# Mutations in a minibinder designed against phosphoribosylglycinamide formyltransferase

The target is phosphoribosylglycinamide formyltransferase from Actinomycetes.

Target sequence: MPHPIMFDEADPLLSRLRALALAFPDAAEKISHGHPAFFTTKVFAYYGGSVKVDGVYRQHEQSVLVLVDPDEREALLVEDRCYVPAYLGAYGWIGVDLTGDTDWDEIDELLDASYRRTAGPRRVAVLDSRRSQHDADRGHRQRRPPRPAR

Starting binder sequence: MEEIKRRYKELEEKDPSYTKEQIAALWKQTVDYAREYLEQGQLEELLKAYTPDEQEIVRLLAASLQ

The two are predicted to dock like this:
């Protein structure tokens, strides 16, 4: 497969991540230093990162980098699939390795958390409206006038 | 090195999607990768990760490291 930069355009894990990330309000994609990056006014996710082990960089080419709050980051880092990326890790970013067994609902939740920290209140309000409409269609009580318990 | 860093920051700051912290992180990454790839004779592989404007800066950086 062609590898034009630091990722493979035919990578099915990238394709899956891209679909999730680009579904967020105003989300767009660019290439940042060889890696796909997803942004609105600010980058909220990268595909692919690295770690430095004994002076050598090891690439986590099939991973997503997200910015989460410190408590969530601490909780995630106990999991083997999670890592502290070189450089961005100093600023709160966490890497999550992706495989064929990935729980994509969890990845969507991590993207949501990162989006909410970066996209600004107007875009978050649009996201909340979309989720409230979806929840209302399914009978949920969130972000709308209360409904009877189900 | 200071002038090359300044040119890098000016280039990347044109993109509002980066924070100052991200630009600082990406600069440190770029310096370390330039050193590593240059040492292994693979600078041209590294340059594939960068835009043409960024490549000009990375080449200057690599020259300064030799």
């Amino acid at each position: 497969m062609p590898h034009p930069i630091m990722f493979d355009e035919a990578d099915p894990l990238l394709s899956r991540l891209r679909a999730l990330a680009l579904a967020f309000p105003d989300a767009a994609e660019k290439i940042s230093h060889g890696h796909p990056a997803f942004f609105t006014t600010k980058v909220f996710a990268y595909y692919g990162g690295s770690v430095k082990v004994d002076g050598v960089y090891r690439q986590h080419e099939q991973s997503v980098l997200v910015l989460v709050d410190p408590d969530e980051r601490e909780a995630l880092l106990v999991e083997d699939r999670c890592y502290v990326p070189a450089y961005l890790g100093a600023y709160g970013w966490i890497g999550v390795d992706l495989t064929g067994d990935t729980d994509w609902d969890e990845i969507d939740e991590l993207l949501d958390a990162s989006y909410r920290r970066t996209a600004g209140p107007r875009r978050v309000a649009v996201l909340d409206s979309r989720r409230s409409q979806h929840d209302a269609d399914r009978g949920h009580r969130q972000r709308r006038p209360p409904r009877p318990a189900r | 090195m200071e002038e090359i860093k300044r040119r890098y920051k000016e280039l990347e700051e044109k993109d509002p999607s980066y924070t100052k912290e991200q630009i600082a992180a990406l600069w440190k990454q770029t310096v370390d990768y330039a050193r590593e790839y240059l040492e292994q004779g693979q600078l041209e592989e590294l340059l594939k990760a960068y835009t043409p404007d960024e490549q000009e800066i990375v080449r200057l950086l690599a020259a300064s490291l030799q």

All structures and outcomes described here are computed predictions, not experimental measurements.

## p.Thr30Leu and p.Asp32Tyr

In binder helix 2, Thr30 grazes target His33, while Asp32 packs against and hydrogen-bonds to target Tyr57 and Tyr87. In this variant, predicted recognition of the target is far poorer, and the starting design remains the parent sequence. No reliable binding orientation emerges. Losing the aspartate's hydrogen bonds may be responsible, but neither mutation is tested alone.

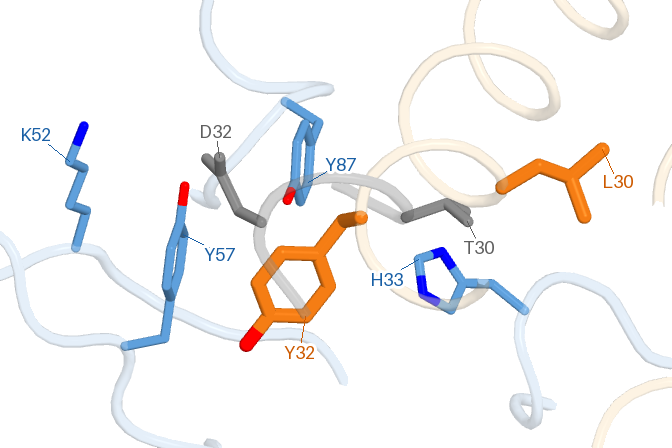
Binder mutations p.Thr30Leu and p.Asp32Tyr, with old side chains gray, new ones orange, and target His33, Lys52, Tyr57 and Tyr87 blue. Dashes in these pictures mark polar contacts in a single prediction; the description keeps to bonds found in a majority of the models.

## p.Asp15Phe

Asp15, in the loop after binder helix 1, forms a salt bridge with target Lys30. Carrying p.Asp15Phe, the binder is predicted to bind far worse than the parent sequence, which is retained. The variant cannot be placed with confidence, plausibly because a bulky, uncharged ring cannot replace the charge pairing.

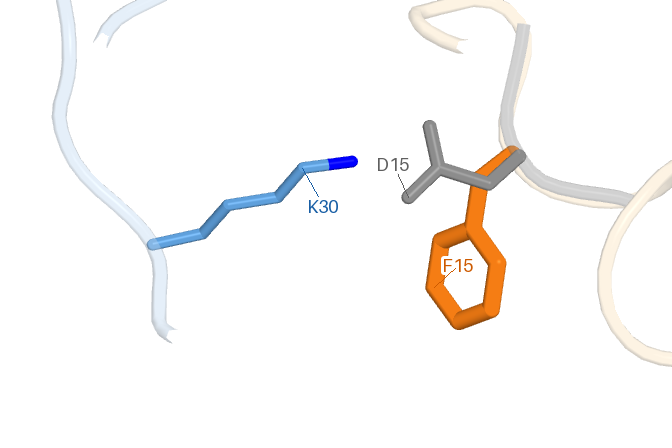
Binder p.Asp15Phe with target Lys30.

## p.Leu26Phe and p.Tyr37Phe

In binder helix 2, Leu26 rests against target His33, and Tyr37 brushes target Met6. With these mutations, predicted binding improves, and the variant becomes the parent sequence. Phe26 reaches target His33, Tyr46 and Leu88, whereas Phe37 makes no stable contact. Binder Asp32 gains a salt bridge with target Lys52. The larger ring at position 26 probably fills its site better, although its contribution is not isolated here.

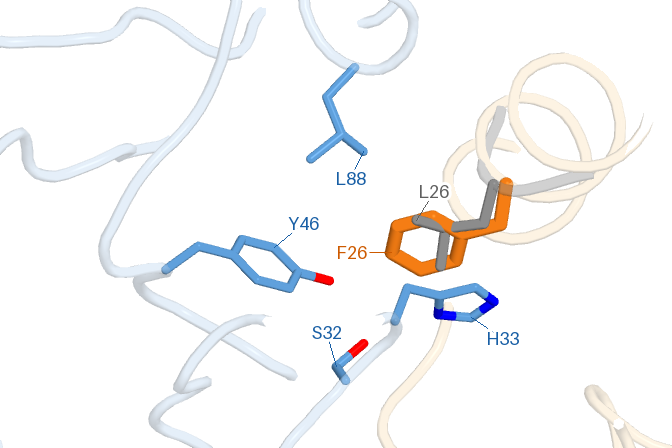
Binder p.Leu26Phe with target Ser32, His33, Tyr46 and Leu88.

## p.Glu36Ile

Glu36, in binder helix 2, lies against target Tyr57. The model indicates that p.Glu36Ile strengthens the interface, and the mutation is carried forward. Ile36 contacts target Pro2 as well as Tyr57, and binder Lys48 now meets target Ile5. A branched hydrocarbon likely suits the proline and tyrosine rings better than a carboxylate does.

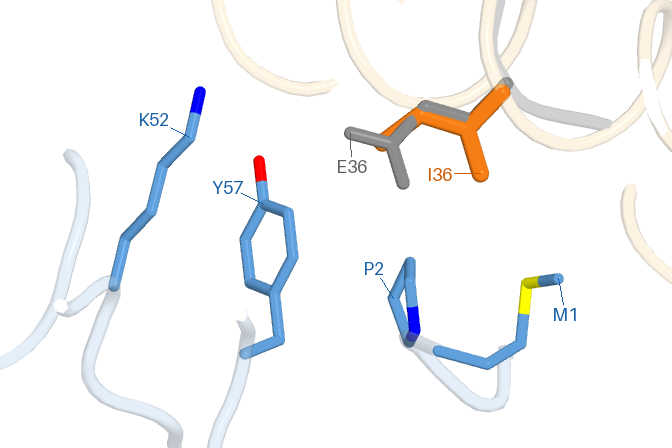
Binder p.Glu36Ile with target Met1, Pro2, Lys52 and Tyr57.

## p.Gln22Glu and p.Glu45Tyr

Gln22, in binder helix 2, hydrogen-bonds to target Tyr46 and touches Leu88; Glu45, in helix 3, skims target Pro4. For this variant, binding is expected to improve, and both mutations join the parent sequence. Glu22 keeps the glutamine's contacts, while Tyr45 packs against target His3 and Pro4 and hydrogen-bonds to His3. The added packing could explain the gain, as could a stronger hydrogen bond from Glu22.

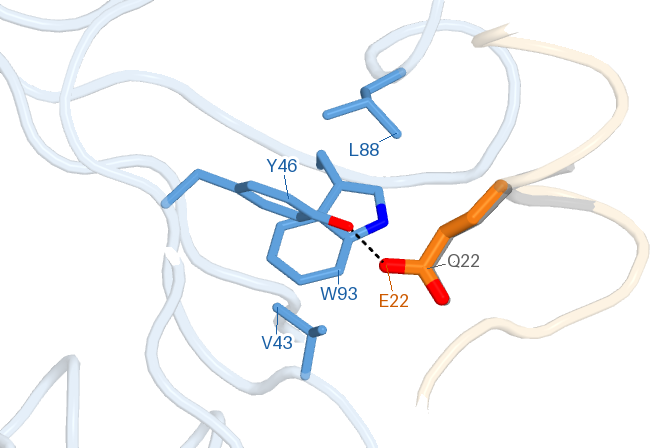
Binder p.Gln22Glu with target Val43, Tyr46, Leu88 and Trp93.

## p.Gln29Glu and p.Phe37Leu

In binder helix 2, Gln29 contacts target Tyr87, and Phe37 by now rests on target Met1 and Pro2. In this variant, modelled recognition is much poorer, and neither mutation is kept. Glu29 still meets Tyr87, but Leu37 only grazes Met1, and binder Asp32 loses its salt bridge with target Lys52. Reduced packing or an extra negative charge near Asp32 may contribute.

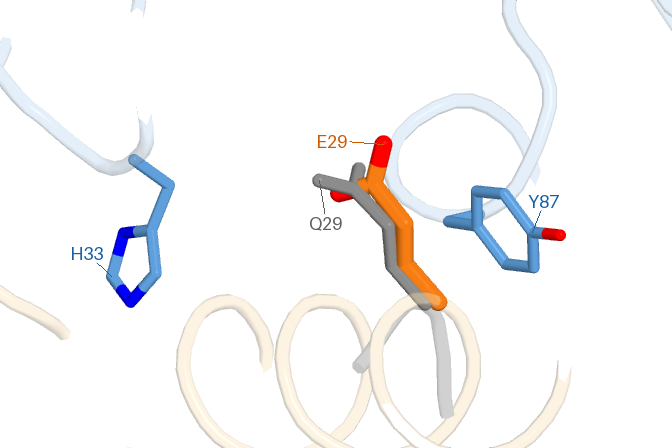
Binder p.Gln29Glu with target His33 and Tyr87.

## p.Glu12Asn

Glu12, in binder helix 1, makes marginal contact with target His33. Carrying p.Glu12Asn, the binder is predicted to bind worse than the parent sequence, which stands. Asn12 is equally peripheral, and binder Ala49 loses its backbone hydrogen bond with target Gly34. The local contacts do not explain the decline.

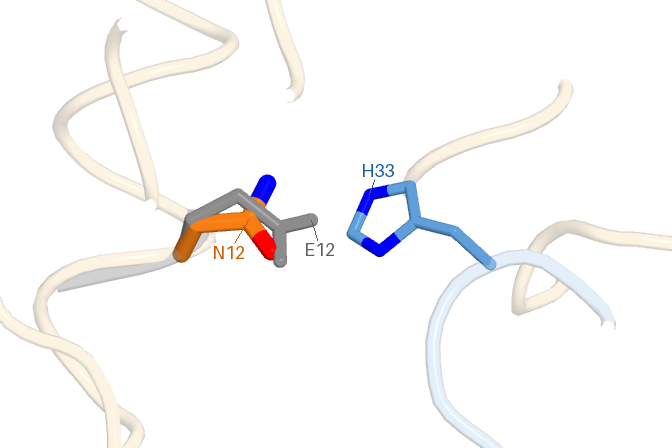
Binder p.Glu12Asn with target His33.

## p.Leu46Phe and p.Tyr50Ile

Leu46, in binder helix 3, brushes target Pro4, and Tyr50, in the following loop, packs against target His33. With this pair, predicted binding suffers greatly, and the variant is discarded. Neither new residue holds a target contact, and the bond between binder Ala49 and target Gly34 disappears. Removing the aromatic ring beside His33 may matter, though either mutation could be responsible.

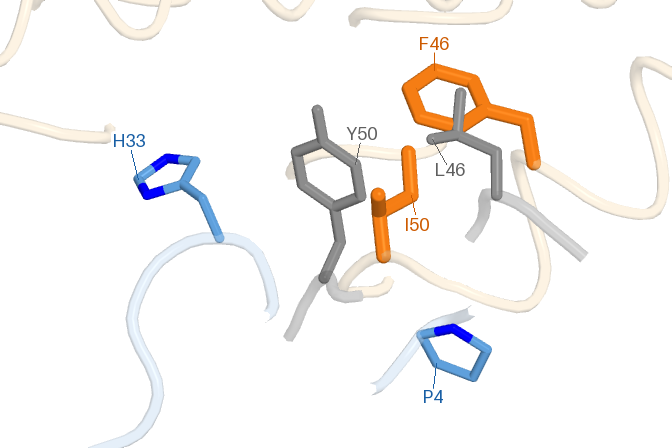
Binder p.Leu46Phe and p.Tyr50Ile with target Pro4 and His33.

## p.Lys28Trp

Lys28, in binder helix 2, leans on target Tyr87. For the p.Lys28Trp variant, binding is expected to stay about the same, and the parent sequence is retained. Trp28 contacts the same tyrosine, suggesting that extra bulk adds little. Binder Glu22 gains contact with target Trp93, while binder Tyr45 loses its hydrogen bond to target His3.

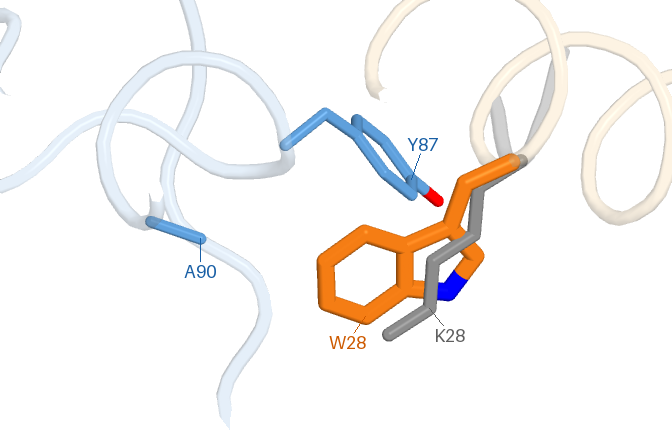
Binder p.Lys28Trp with target Tyr87 and Ala90.

## p.Phe26Tyr

Binder Phe26 sits among target His33, Tyr46 and Leu88. According to the model, p.Phe26Tyr weakens the interface, so phenylalanine stays. Tyr26 keeps the same neighbours, but binder Tyr18 loses contact with target Val43. The added hydroxyl gains no hydrogen bond to the target and may be costly to accommodate.

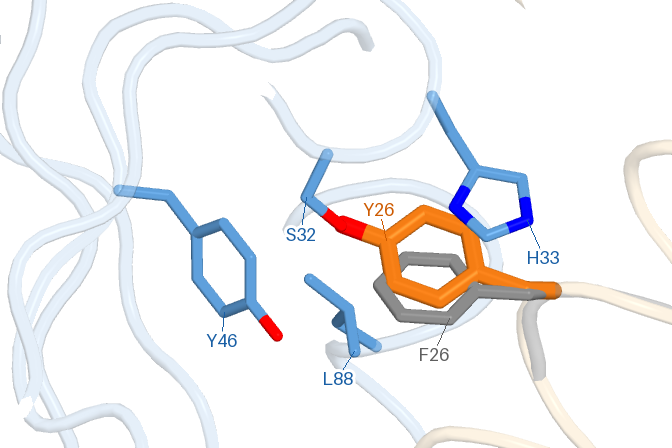
Binder p.Phe26Tyr with target Ser32, His33, Tyr46 and Leu88.

## p.Tyr33His and p.Gln40Met

In binder helix 2, Tyr33 packs against target Pro2 and Tyr57, and Gln40 against target Met1. In this variant, predicted recognition is poorer, and both mutations are dropped. The new residues keep those partners, leaving no clear local explanation. Binder Phe26 loses contact with target Leu88, which may reflect altered seating of the helix.

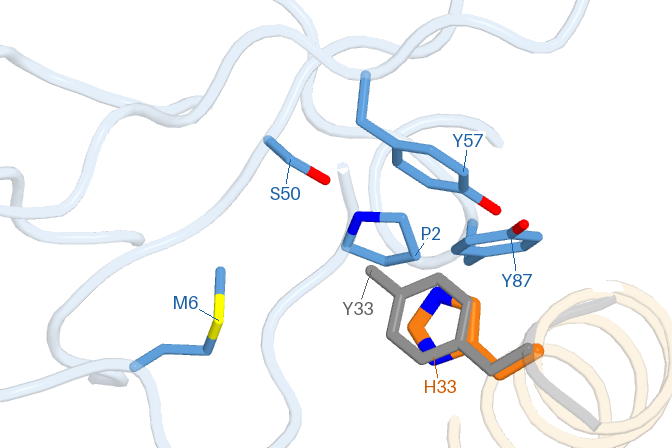
Binder p.Tyr33His with target Pro2, Met6, Ser50, Tyr57 and Tyr87.

## p.Asp15Met

Binder Asp15 still pairs with target Lys30. Carrying p.Asp15Met, the binder is computed to bind worse than the parent sequence, so aspartate is kept. Met15 makes no lasting target contact. As with phenylalanine, the loss of the salt bridge is the likely cause.

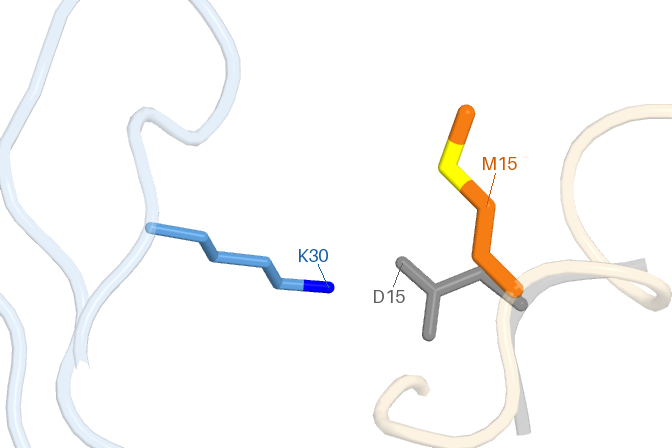
Binder p.Asp15Met with target Lys30.

## p.Phe26Met

Binder Phe26 spans target His33, Tyr46 and Leu88. With p.Phe26Met, predicted binding suffers, and the parent sequence stands. Met26 reaches only His33, as the original leucine does. Together with the tyrosine variant, this suggests that the site prefers an aromatic ring without a polar tip.

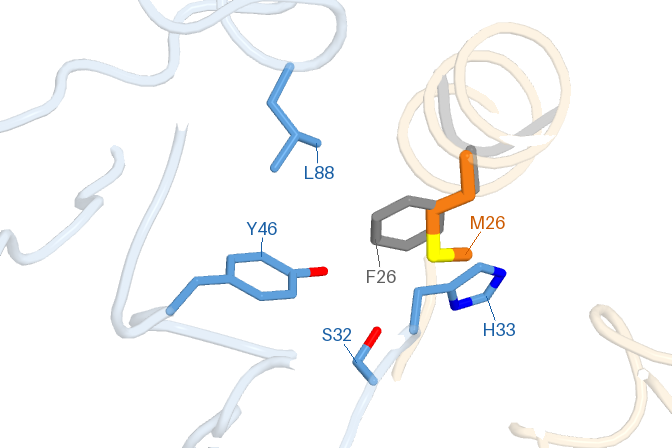
Binder p.Phe26Met with target Ser32, His33, Tyr46 and Leu88.

## p.Tyr33Phe and p.Leu46Tyr

Binder Tyr33 contacts target Pro2 and Tyr57, while binder Leu46 lightly touches target Pro4. For this variant, binding is expected to deteriorate, and neither mutation is adopted. Phe33 keeps Tyr57 but exchanges Pro2 for target Tyr87, and binder Tyr46 finds no stable partner. The links from binder Asp32 to target Lys52 and from binder Ala49 to target Gly34 break, which may account for the decline.

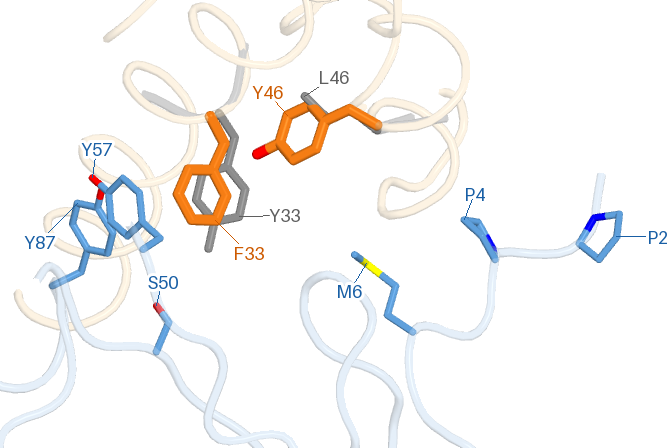
Binder p.Tyr33Phe and p.Leu46Tyr with target Pro2, Pro4, Tyr57 and Tyr87.

## p.Lys28Ala and p.Gln40Glu

Binder Lys28 and Gln40 rest on target Tyr87 and Met1, respectively. The model indicates that these mutations leave the interface about as strong, and the parent sequence is unchanged. Ala28 still touches Tyr87, while Glu40 scarcely reaches Met1. The hydrogen bond from binder Tyr45 to target His3 again vanishes without evident cost, so it appears dispensable.

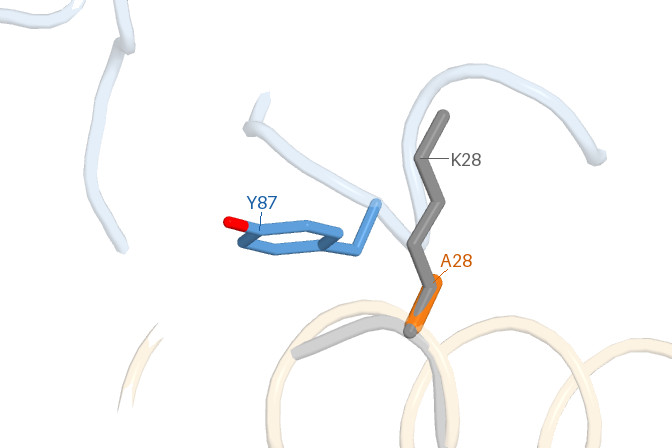
Binder p.Lys28Ala with target Tyr87.

## p.Tyr18His and p.Tyr45Arg

Binder loop residue Tyr18 packs against target Lys30, Ser32 and Val43, hydrogen-bonds to Ser32, and makes a backbone hydrogen bond to target Lys42. Binder Tyr45 engages target His3 and Pro4. In this variant, computed recognition is poorer, and both tyrosines stay. His18 only hydrogen-bonds to Lys30, Arg45 has no persistent contact, and binder Pro16 and Ser17 lose backbone bonds to target Lys42 and Val43. Lost aromatic packing at either site could be the cause.

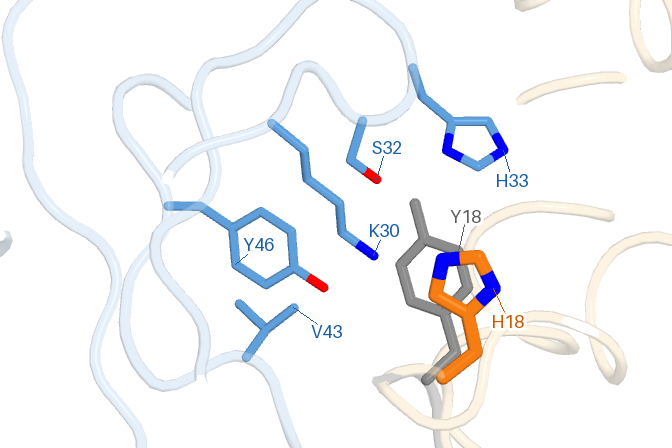
Binder p.Tyr18His with target Lys30, Ser32 and Val43.

## p.Asp15Ala and p.Gln29Leu

Binder Asp15 bridges to target Lys30, and binder Gln29 lies against target Tyr87. Carrying both mutations, the binder is predicted to bind far worse than the parent sequence, which is retained. Neither new residue maintains a contact, and the binder shifts on the target. The missing salt bridge probably contributes, as in the other Asp15 variants, but Leu29 may add to the damage.

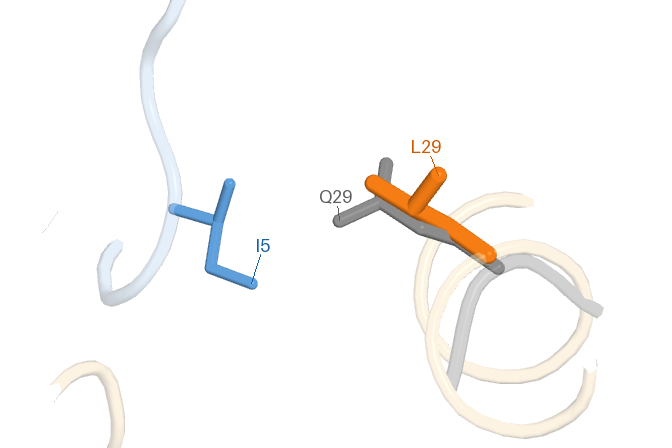
Binder p.Gln29Leu with target Ile5, showing the old binder superimposed on the new pose.

## Final design and target preferences

The best design carries p.Gln22Glu, p.Leu26Phe, p.Glu36Ile, p.Tyr37Phe and p.Glu45Tyr. It is predicted to bind far better than the starting design, through a confidently modelled interface.

Final binder sequence: MEEIKRRYKELEEKDPSYTKEEIAAFWKQTVDYARIFLEQGQLEYLLKAYTPDEQEIVRLLAASLQ

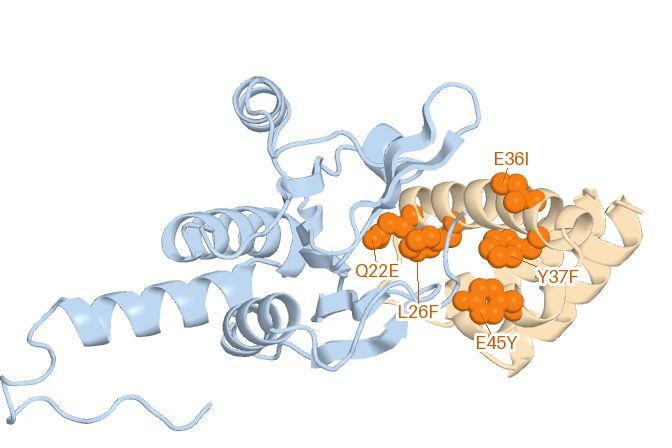
The final complex, with the target pale blue, the binder pale orange and side chains that differ from the start as orange spheres.

The predictions favor a binder loop with acidic Asp15 facing target Lys30, Tyr18 against target Ser32 and Val43, and backbone hydrogen bonds to target Thr41 through Val43. In helix 2, they favor phenylalanine at position 26, among target His33, Tyr46 and Leu88. Binder Glu22 supplies a hydrogen bond to target Tyr46, and binder Asp32 pairs with target Lys52 and Tyr87. The target's N-terminal segment appears to suit hydrophobic or aromatic side chains at binder positions 36, 37 and 45, although only Ile36 is tested alone. Position 28 tolerates both small and large residues.

The predictions disfavor nonpolar replacements for binder Asp15, tyrosine or methionine at position 26, and asparagine at position 12. Paired mutations also argue, less decisively, for preserving binder Tyr18, Gln29, Thr30, Asp32, Tyr33 and Tyr50, and for avoiding aromatic residues at position 46.